Client: The site is a helix, a loop and a strand edge on the cobalamin biosynthesis protein CbiX, from Gammaproteobacteria. It mixes nonpolar patches with polar side chains and exposed backbone. How can a nanobody cover the former while satisfying the latter?

Target: MKSLLLIAHGSRRELSNQEVRQLTDQLRIQAGTEFKQVSCAFLELAEPSIEAEIDHCVQQGCSELFILPYFLSAGRHVSEDIPQAIARKQADYPDLRVVVLPYLGASPQLVQVLLHQLNDS

Starting nanobody: QVQLQESGGGLVQAGGSLRLSCAASGNTFGIIYMGWYRQAPGKEREFVAAILSNGFINYADSVKGRFTISRDNAKNTVYLQMNSLKPEDTAVYYCASQFNQYWGQGTQVTVSS

The predicted pose of the binder on its target:
Amino acid sequence: MKSLLLIAHGSRRELSNQEVRQLTDQLRIQAGTEFKQVSCAFLELAEPSIEAEIDHCVQQGCSELFILPYFLSAGRHVSEDIPQAIARKQADYPDLRVVVLPYLGASPQLVQVLLHQLNDS
Amino acid sequence: QVQLQESGGGLVQAGGSLRLSCAASGNTFGIIYMGWYRQAPGKEREFVAAILSNGFINYADSVKGRFTISRDNAKNTVYLQMNSLKPEDTAVYYCASQFNQYWGQGTQVTVSS
Repeated sequence: MKSLLLIAHGSRRELSNQEVRQLTDQLRIQAGTEFKQVSCAFLELAEPSIEAEIDHCVQQGCSELFILPYFLSAGRHVSEDIPQAIARKQADYPDLRVVVLPYLGASPQLVQVLLHQLNDS
Repeated sequence: QVQLQESGGGLVQAGGSLRLSCAASGNTFGIIYMGWYRQAPGKEREFVAAILSNGFINYADSVKGRFTISRDNAKNTVYLQMNSLKPEDTAVYYCASQFNQYWGQGTQVTVSS
């Protein structure tokens, strides 16, 4: 069973966290039926944490977890914090396979997304 | 595709030492995670140790202070130095990579009393 997990930094400003949750709802609608679970988690300042949400996904039957880092640039969070959280949970779940997808800012389609905004009327 | 090959297993008396190696081959660019797991007969596979490319290390409580994991990024090889071996360490030891997407075939470690 496949799960899709969007990871964001988290914010003291709850409106910012709600924007992430709303984006996750749109991902769930459009991701199709191959993902039984589509959720989000936060590095800090908001719930659920990354590790808590990985636990939840496994409890719901996840065997293959796809992680989308919602970051525009590679920093400590993308290069260190997310891999470390995954490694900790894989100690608990040896059979869980994890695919870390490119962070948003590294997407080959990002420039087209930005330019598309110029063409909207 | 990553292929993993373990080596260095064998028979050793309690209190002895062994050094396991796991060499990665194939598409090895950007390997972040390499780990060791073990499985004794009739038991579930359990975590032993893992190392990230940035040097972060995690050990199972049962092996802390006795086992040391290390890696050579130039050779895409991870090592497990096992000291003060106990009969309870007897198992097939498996190497894993890419957050457990790829597994080796295992190497037998047998510790006699």

Consultant: The structures here are computed, as is every verdict on whether binding rises, falls or holds; nothing is measured. Numbering runs sequentially along each chain rather than by an antibody scheme. Each candidate alters the nanobody and is compared with the baseline, the best design so far.

Client: True or false: Asn100→Ala, in CDR3, strengthens binding.

Consultant: False; predicted binding gets much weaker. Asn100 rests against the target's Gln90 and hydrogen-bonds to the backbone of its Pro94. Alanine's methyl group cannot make that bond, a plausible reason why no reliable pose emerges.

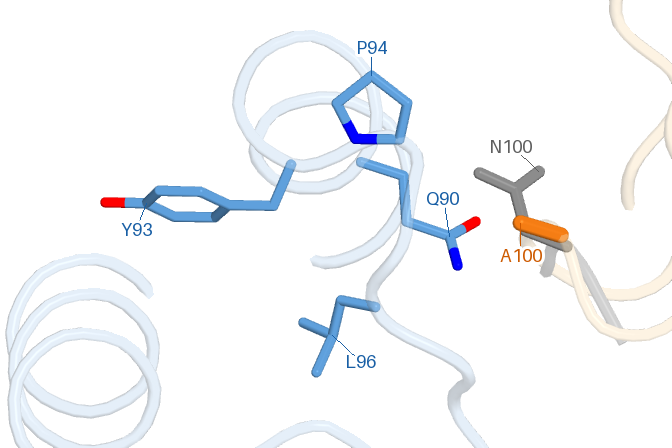
Asn100→Ala overlaid on the baseline pose near Gln90 and Pro94, with the old side chain gray, the new one orange and target residues blue. In every panel, a dashed line is a polar contact in that particular model; some don't hold up in repeat predictions, and the text doesn't count them.

Client: Say what Phe99→Gln with Asn100→Gly does to the interaction.

Consultant: It is predicted to loosen it greatly. Phe99, also in CDR3, contacts the target's Pro83, Ile86, Gln90, Val98 and Val100, a mostly nonpolar patch, while its backbone bonds to Gln90 and Val98. Glutamine brings polarity there and glycine removes the neighboring amide. The placement becomes uncertain, and either change could be responsible.

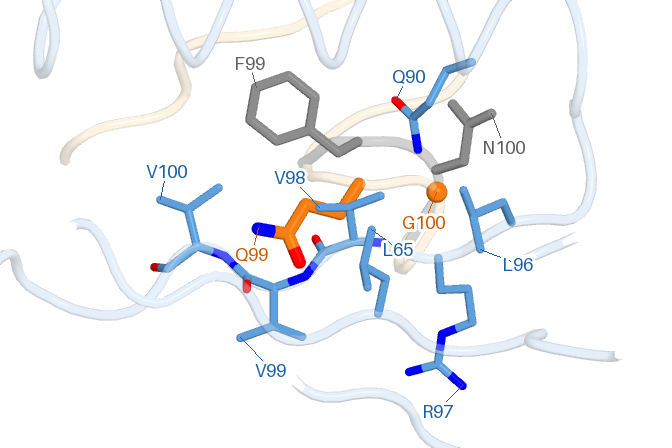
Phe99→Gln and Asn100→Gly overlaid on the baseline pose near target Gln90, Val98 and Val100.

Client: Does Asn100→Glu make a better or a worse binder?

Consultant: A far worse one, by prediction, with no dependable pose. Proline has no backbone NH, so Asn100 presumably donates its hydrogen bond to the carbonyl of target Pro94. Glutamate's carboxylate cannot donate, and would bring negative charge toward that oxygen.

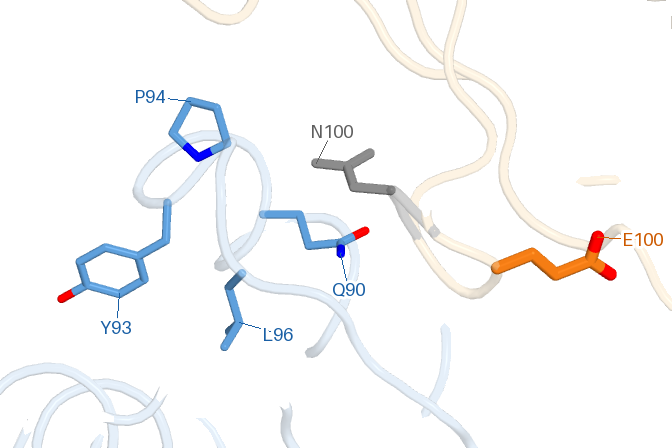
Asn100→Glu overlaid on the baseline pose near target Gln90 and Pro94.

Client: True or false: Asn100→Thr strengthens binding.

Consultant: False; computed binding drops sharply, and the pose is unresolved. Threonine can donate a hydrogen bond, but it is shorter and branches close to the backbone, so its hydroxyl may not reach target Pro94.

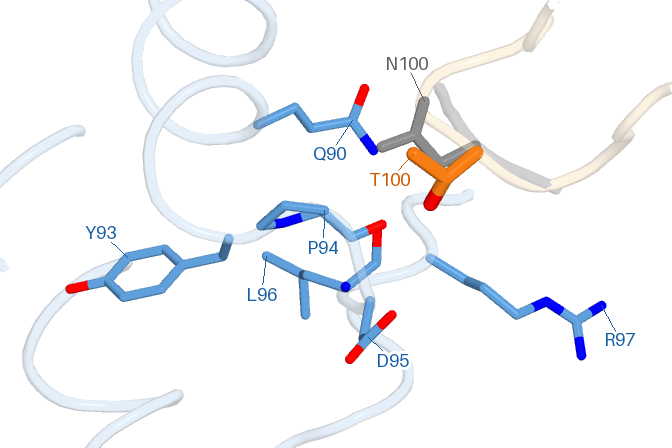
Asn100→Thr overlaid on the baseline pose near target Gln90, Pro94 and Asp95.

Client: Say what Asn100→Lys does.

Consultant: It loosens the modelled interaction severely, leaving no trustworthy pose. Lysine is a donor too, but long, flexible and charged. I infer that the space by target Gln90 and Pro94 calls for asparagine's particular reach and neutral amide.

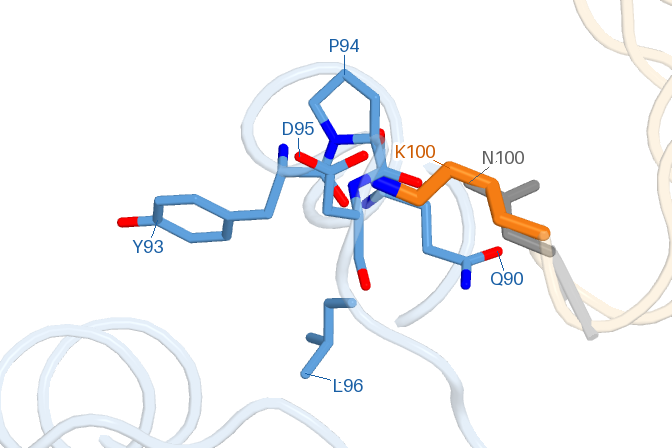
Asn100→Lys overlaid on the baseline pose near target Gln90, Pro94 and Asp95.

Client: Is the binder better or worse with Asn54→Arg, in CDR2?

Consultant: Better, the prediction says. Asn54 only grazes the target's Glu80 and Gln84. Arginine reaches farther, lying against Ser79 and Glu80 and forming a salt bridge with the latter. That added engagement probably explains the gain, and Arg54 joins the baseline.

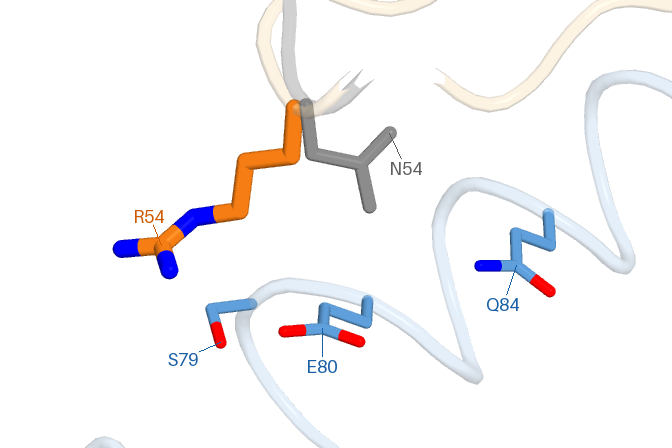
Asn54→Arg beside target Ser79, Glu80 and Gln84.

Client: True or false: Phe56→Thr strengthens binding.

Consultant: False; expected binding is much weaker, and the nanobody has no clear placement. Phe56, in CDR2, lies against Gln84 on the target helix. An aromatic ring can cover a glutamine side chain broadly, whereas threonine offers little surface.

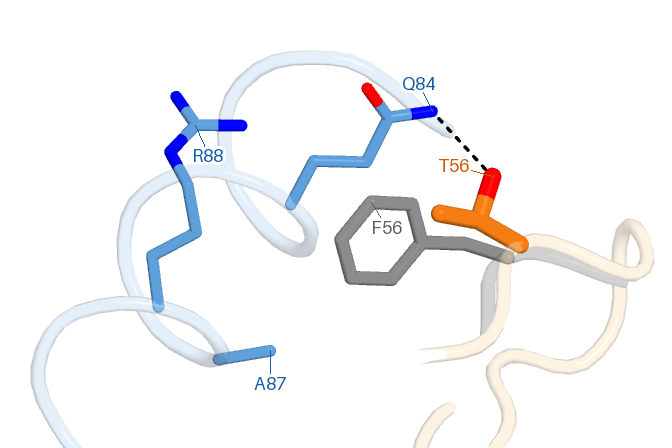
Phe56→Thr beside target Gln84, Ala87 and Arg88.

Client: Say what Gln98→Ser does to the interaction.

Consultant: The prediction is a much looser interaction, without a convincing pose. The nanobody's Gln98 only brushes the target's Val98, so contacts don't explain this. It might help shape CDR3, but that is conjecture.

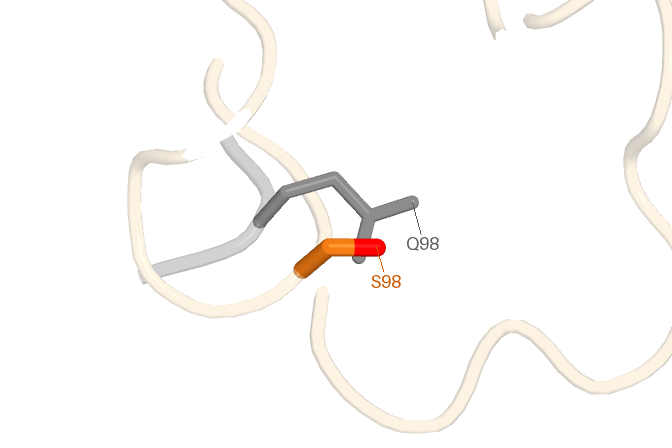
Gln98→Ser, with no target residue close enough to be drawn.

Client: Does Asn58→Gln, in CDR2, give a better or a worse binder?

Consultant: A better predicted binder. Asn58 hardly meets the target's Arg88 and Ala91; glutamine, one methylene longer, settles against Arg88. The nanobody's Phe99 also gains target Ala87 but loses its packing and hydrogen bond with Gln90, and Arg54 leaves target Ser79. Extra reach may be the benefit, though the interface shifts as well. Gln58 is carried forward.

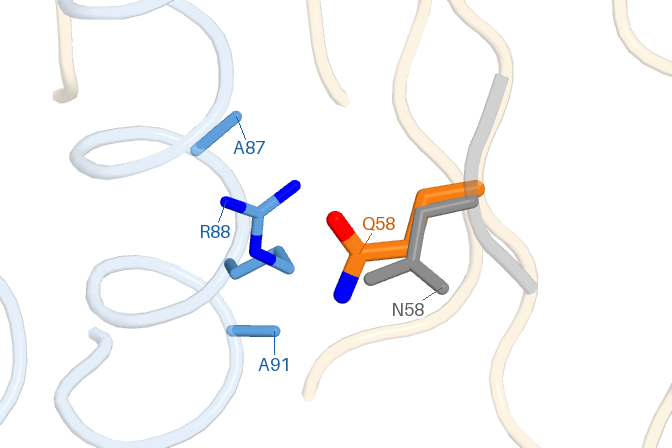
Asn58→Gln beside target Ala87, Arg88 and Ala91.

Client: True or false: Phe99→Asn with Asn100→Asp strengthens binding.

Consultant: False; modelled binding is far weaker, with no settled pose. A small polar group replaces the ring on the target's nonpolar patch, and a carboxylate replaces the donor to its Pro94. Both look unfavorable, but this candidate cannot separate them.

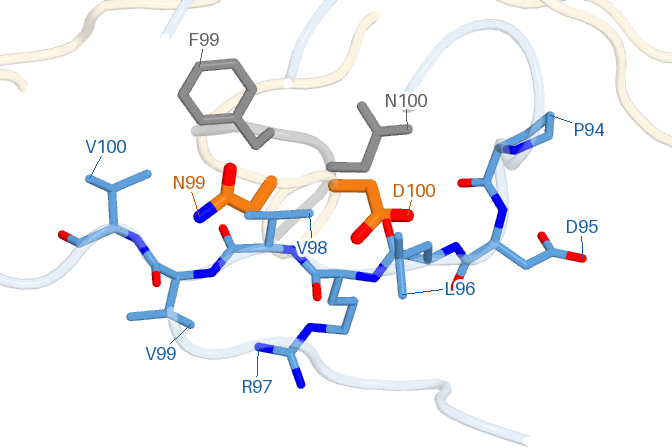
Phe99→Asn and Asn100→Asp overlaid on the baseline pose near target Pro94, Val98 and Val100.

Client: Say what Phe29→Ser with Phe99→Trp does.

Consultant: The pair tightens the predicted interaction. Position 29, in CDR1, makes no lasting target contact before or after. Trp99 keeps phenylalanine's contacts with target Pro83, Ile86, Ala87, Val98 and Val100, and the backbone bond to Val98. Elsewhere the nanobody's Tyr33 gains target Gln90 and Arg54 regains Ser79, while Gln101 stops packing against the target's Val98 and Val99. The larger ring may fill the patch better, but neither change is tested alone. Both enter the baseline.

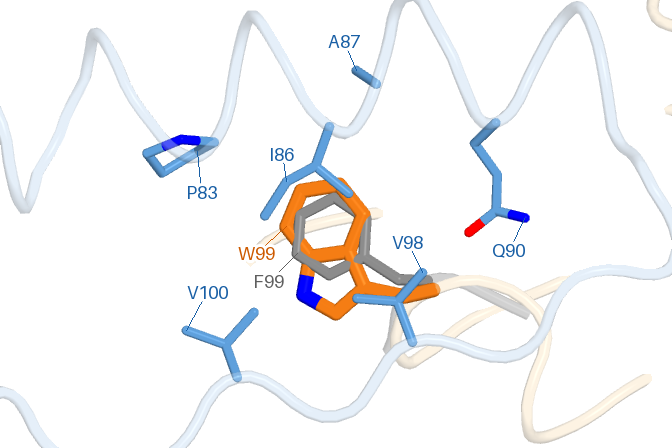
Phe99→Trp among target Pro83, Ile86, Ala87, Val98 and Val100.

Client: Better or worse with Asn100→Asp alone?

Consultant: Much worse in the prediction, and no credible pose remains. Aspartate is almost the same size and shape as asparagine, but trades the NH2 for a charged oxygen. That supports the inference that target Pro94 needs a neutral, well-placed donor.

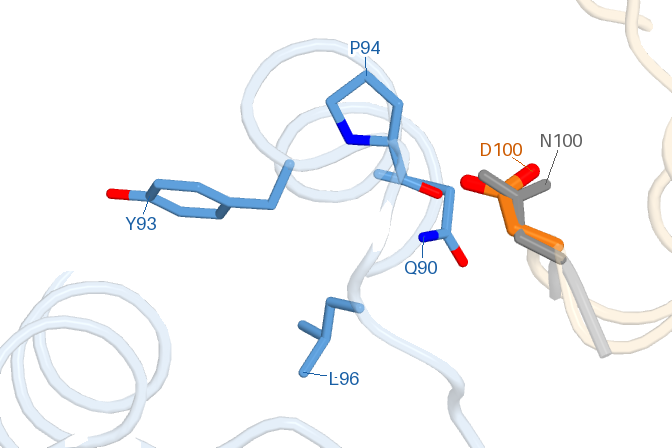
Asn100→Asp overlaid on the baseline pose near target Gln90 and Pro94.

Client: True or false: Gln101→Phe, in CDR3, strengthens binding.

Consultant: False; computed binding falls steeply and the pose becomes doubtful. Gln101 hydrogen-bonds to the backbone of the target's Val98. Phenylalanine might seem suited to a valine-rich strand, but its ring cannot replace that bond, which is the likely cost.

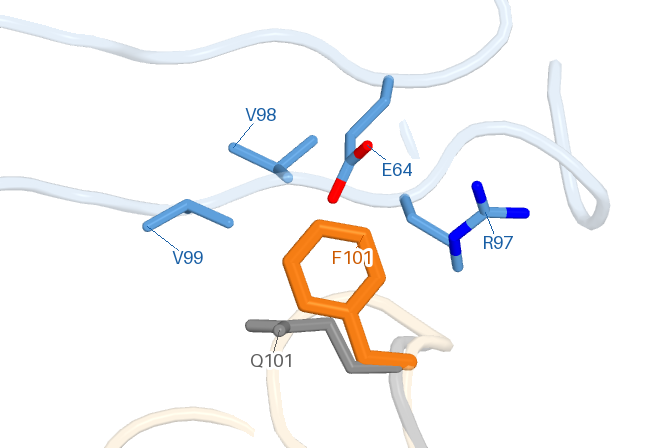
Gln101→Phe overlaid on the baseline pose near target Arg97, Val98 and Val99.

Client: Say what Leu52→Ile with Phe56→Ile does.

Consultant: They are expected to loosen the interaction greatly, with no firm pose. In CDR2, Leu52 sits against target Pro83 and Gln84, and Phe56 against Gln84. Both positions stay hydrophobic, so shape may be the trouble, though I cannot say at which one.

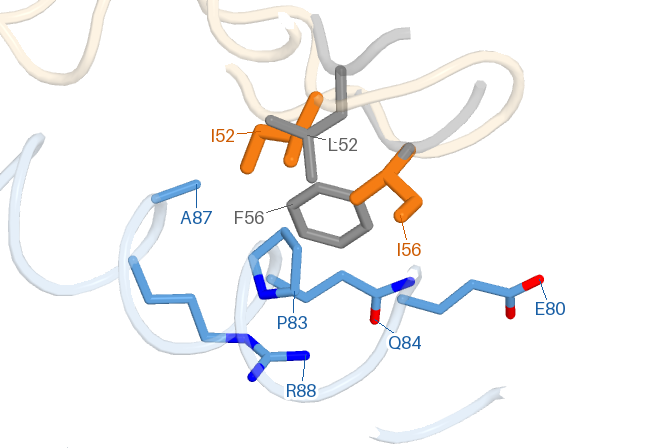
Leu52→Ile and Phe56→Ile overlaid on the baseline pose near target Pro83 and Gln84.

Client: Does Phe56→Leu alone make the binder better or worse?

Consultant: Far worse, as modelled, and its position on the target is unclear. Leucine is nonpolar but lacks a broad, flat face to lay over target Gln84. Hydrophobicity alone apparently isn't enough here.

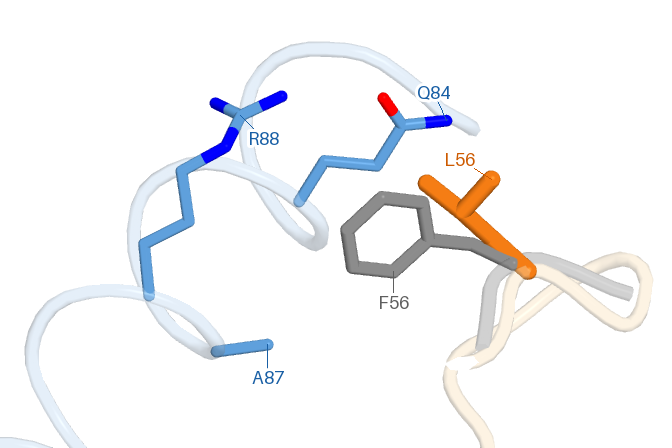
Phe56→Leu overlaid on the baseline pose near target Gln84, Ala87 and Arg88.

Client: True or false: Tyr33→Ser with Asn100→Asp strengthens binding.

Consultant: False; predicted binding is much weaker, without a reliable pose. Serine removes the CDR1 ring that covers target Ala87 and Gln90. But Asn100→Asp is already very damaging alone, so this says little about Tyr33.

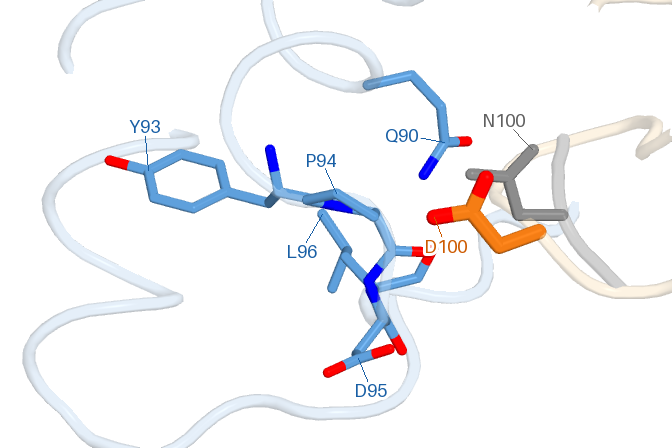
Asn100→Asp overlaid on the baseline pose near target Gln90, Pro94 and Asp95.

Client: Say what Arg54→His does.

Consultant: Nothing notable; the predicted interaction holds. The salt bridge to target Glu80 and the contact with Ser79 go, but histidine packs against Glu80 and hydrogen-bonds to Gln84, while the nanobody's Leu52 picks up target Ala87. These seem to compensate, suggesting that the salt bridge is replaceable. The baseline keeps arginine.

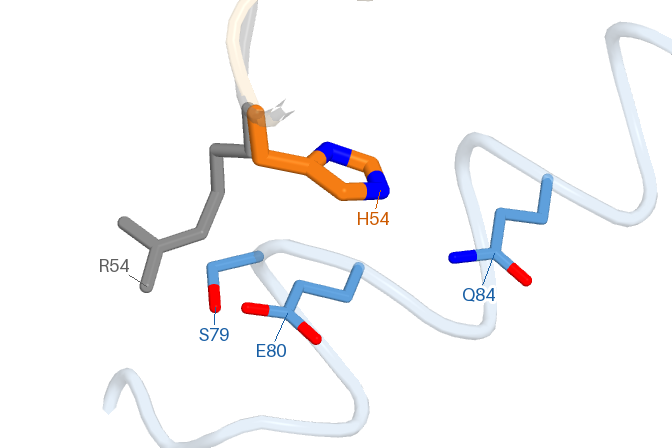
Arg54→His beside target Ser79, Glu80 and Gln84.

Client: And Phe56→Thr on the present baseline: better or worse?

Consultant: Worse by prediction, though less drastically than before. This time the pose holds: threonine touches target Gln84 and hydrogen-bonds to it, and the nanobody's Gln58 gains target Ala87. The new bond apparently does not repay the loss of the ring, so Phe56 stays.

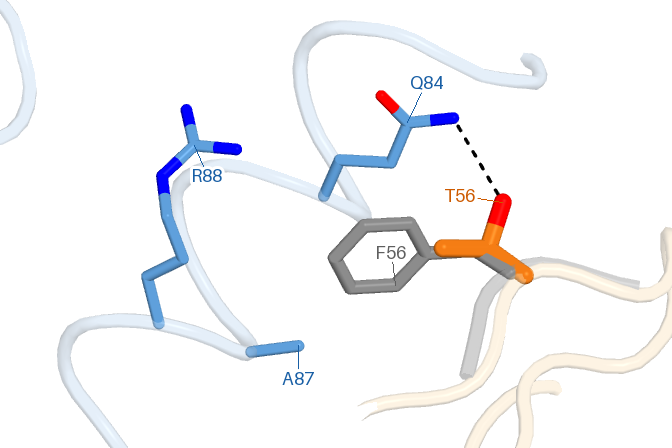
Phe56→Thr beside target Gln84, Ala87 and Arg88.

Client: Which design comes out best overall?

Consultant: The one carrying Phe29→Ser, Asn54→Arg, Asn58→Gln and Phe99→Trp. It is predicted to bind far better than the starting nanobody, and its interface is modelled with confidence.

Final nanobody: QVQLQESGGGLVQAGGSLRLSCAASGNTSGIIYMGWYRQAPGKEREFVAAILSRGFIQYADSVKGRFTISRDNAKNTVYLQMNSLKPEDTAVYYCASQWNQYWGQGTQVTVSS

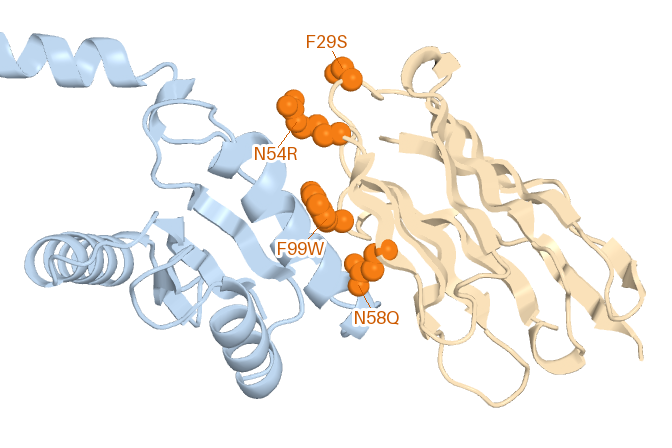
The final complex, with the target pale blue, the nanobody pale orange and side chains that differ from the start as orange spheres.

Client: So what does this target want from a binder?

Consultant: The predictions favor a CDR3 that combines nonpolar packing with hydrogen bonds to the target's backbone. That means a large aromatic at 99 on the target's Pro83, Ile86, Ala87, Val98 and Val100, asparagine at 100 for its Pro94, and glutamine at 101 for its Val98.

Along the helix, they favor phenylalanine at 56 over target Gln84, arginine or histidine at 54 to reach Glu80, and glutamine at 58 to reach Arg88. The nanobody's Tyr33 and Leu52, with framework Tyr37 and Phe47, complete the contact surface, though none is tested alone.

They disfavor every replacement tried for the nanobody's Asn100, even the similarly shaped aspartate, along with nonaromatic residues at 56, phenylalanine at 101 and serine at 98. Polar residues at 99 also look risky, although they appear only alongside changes at 100.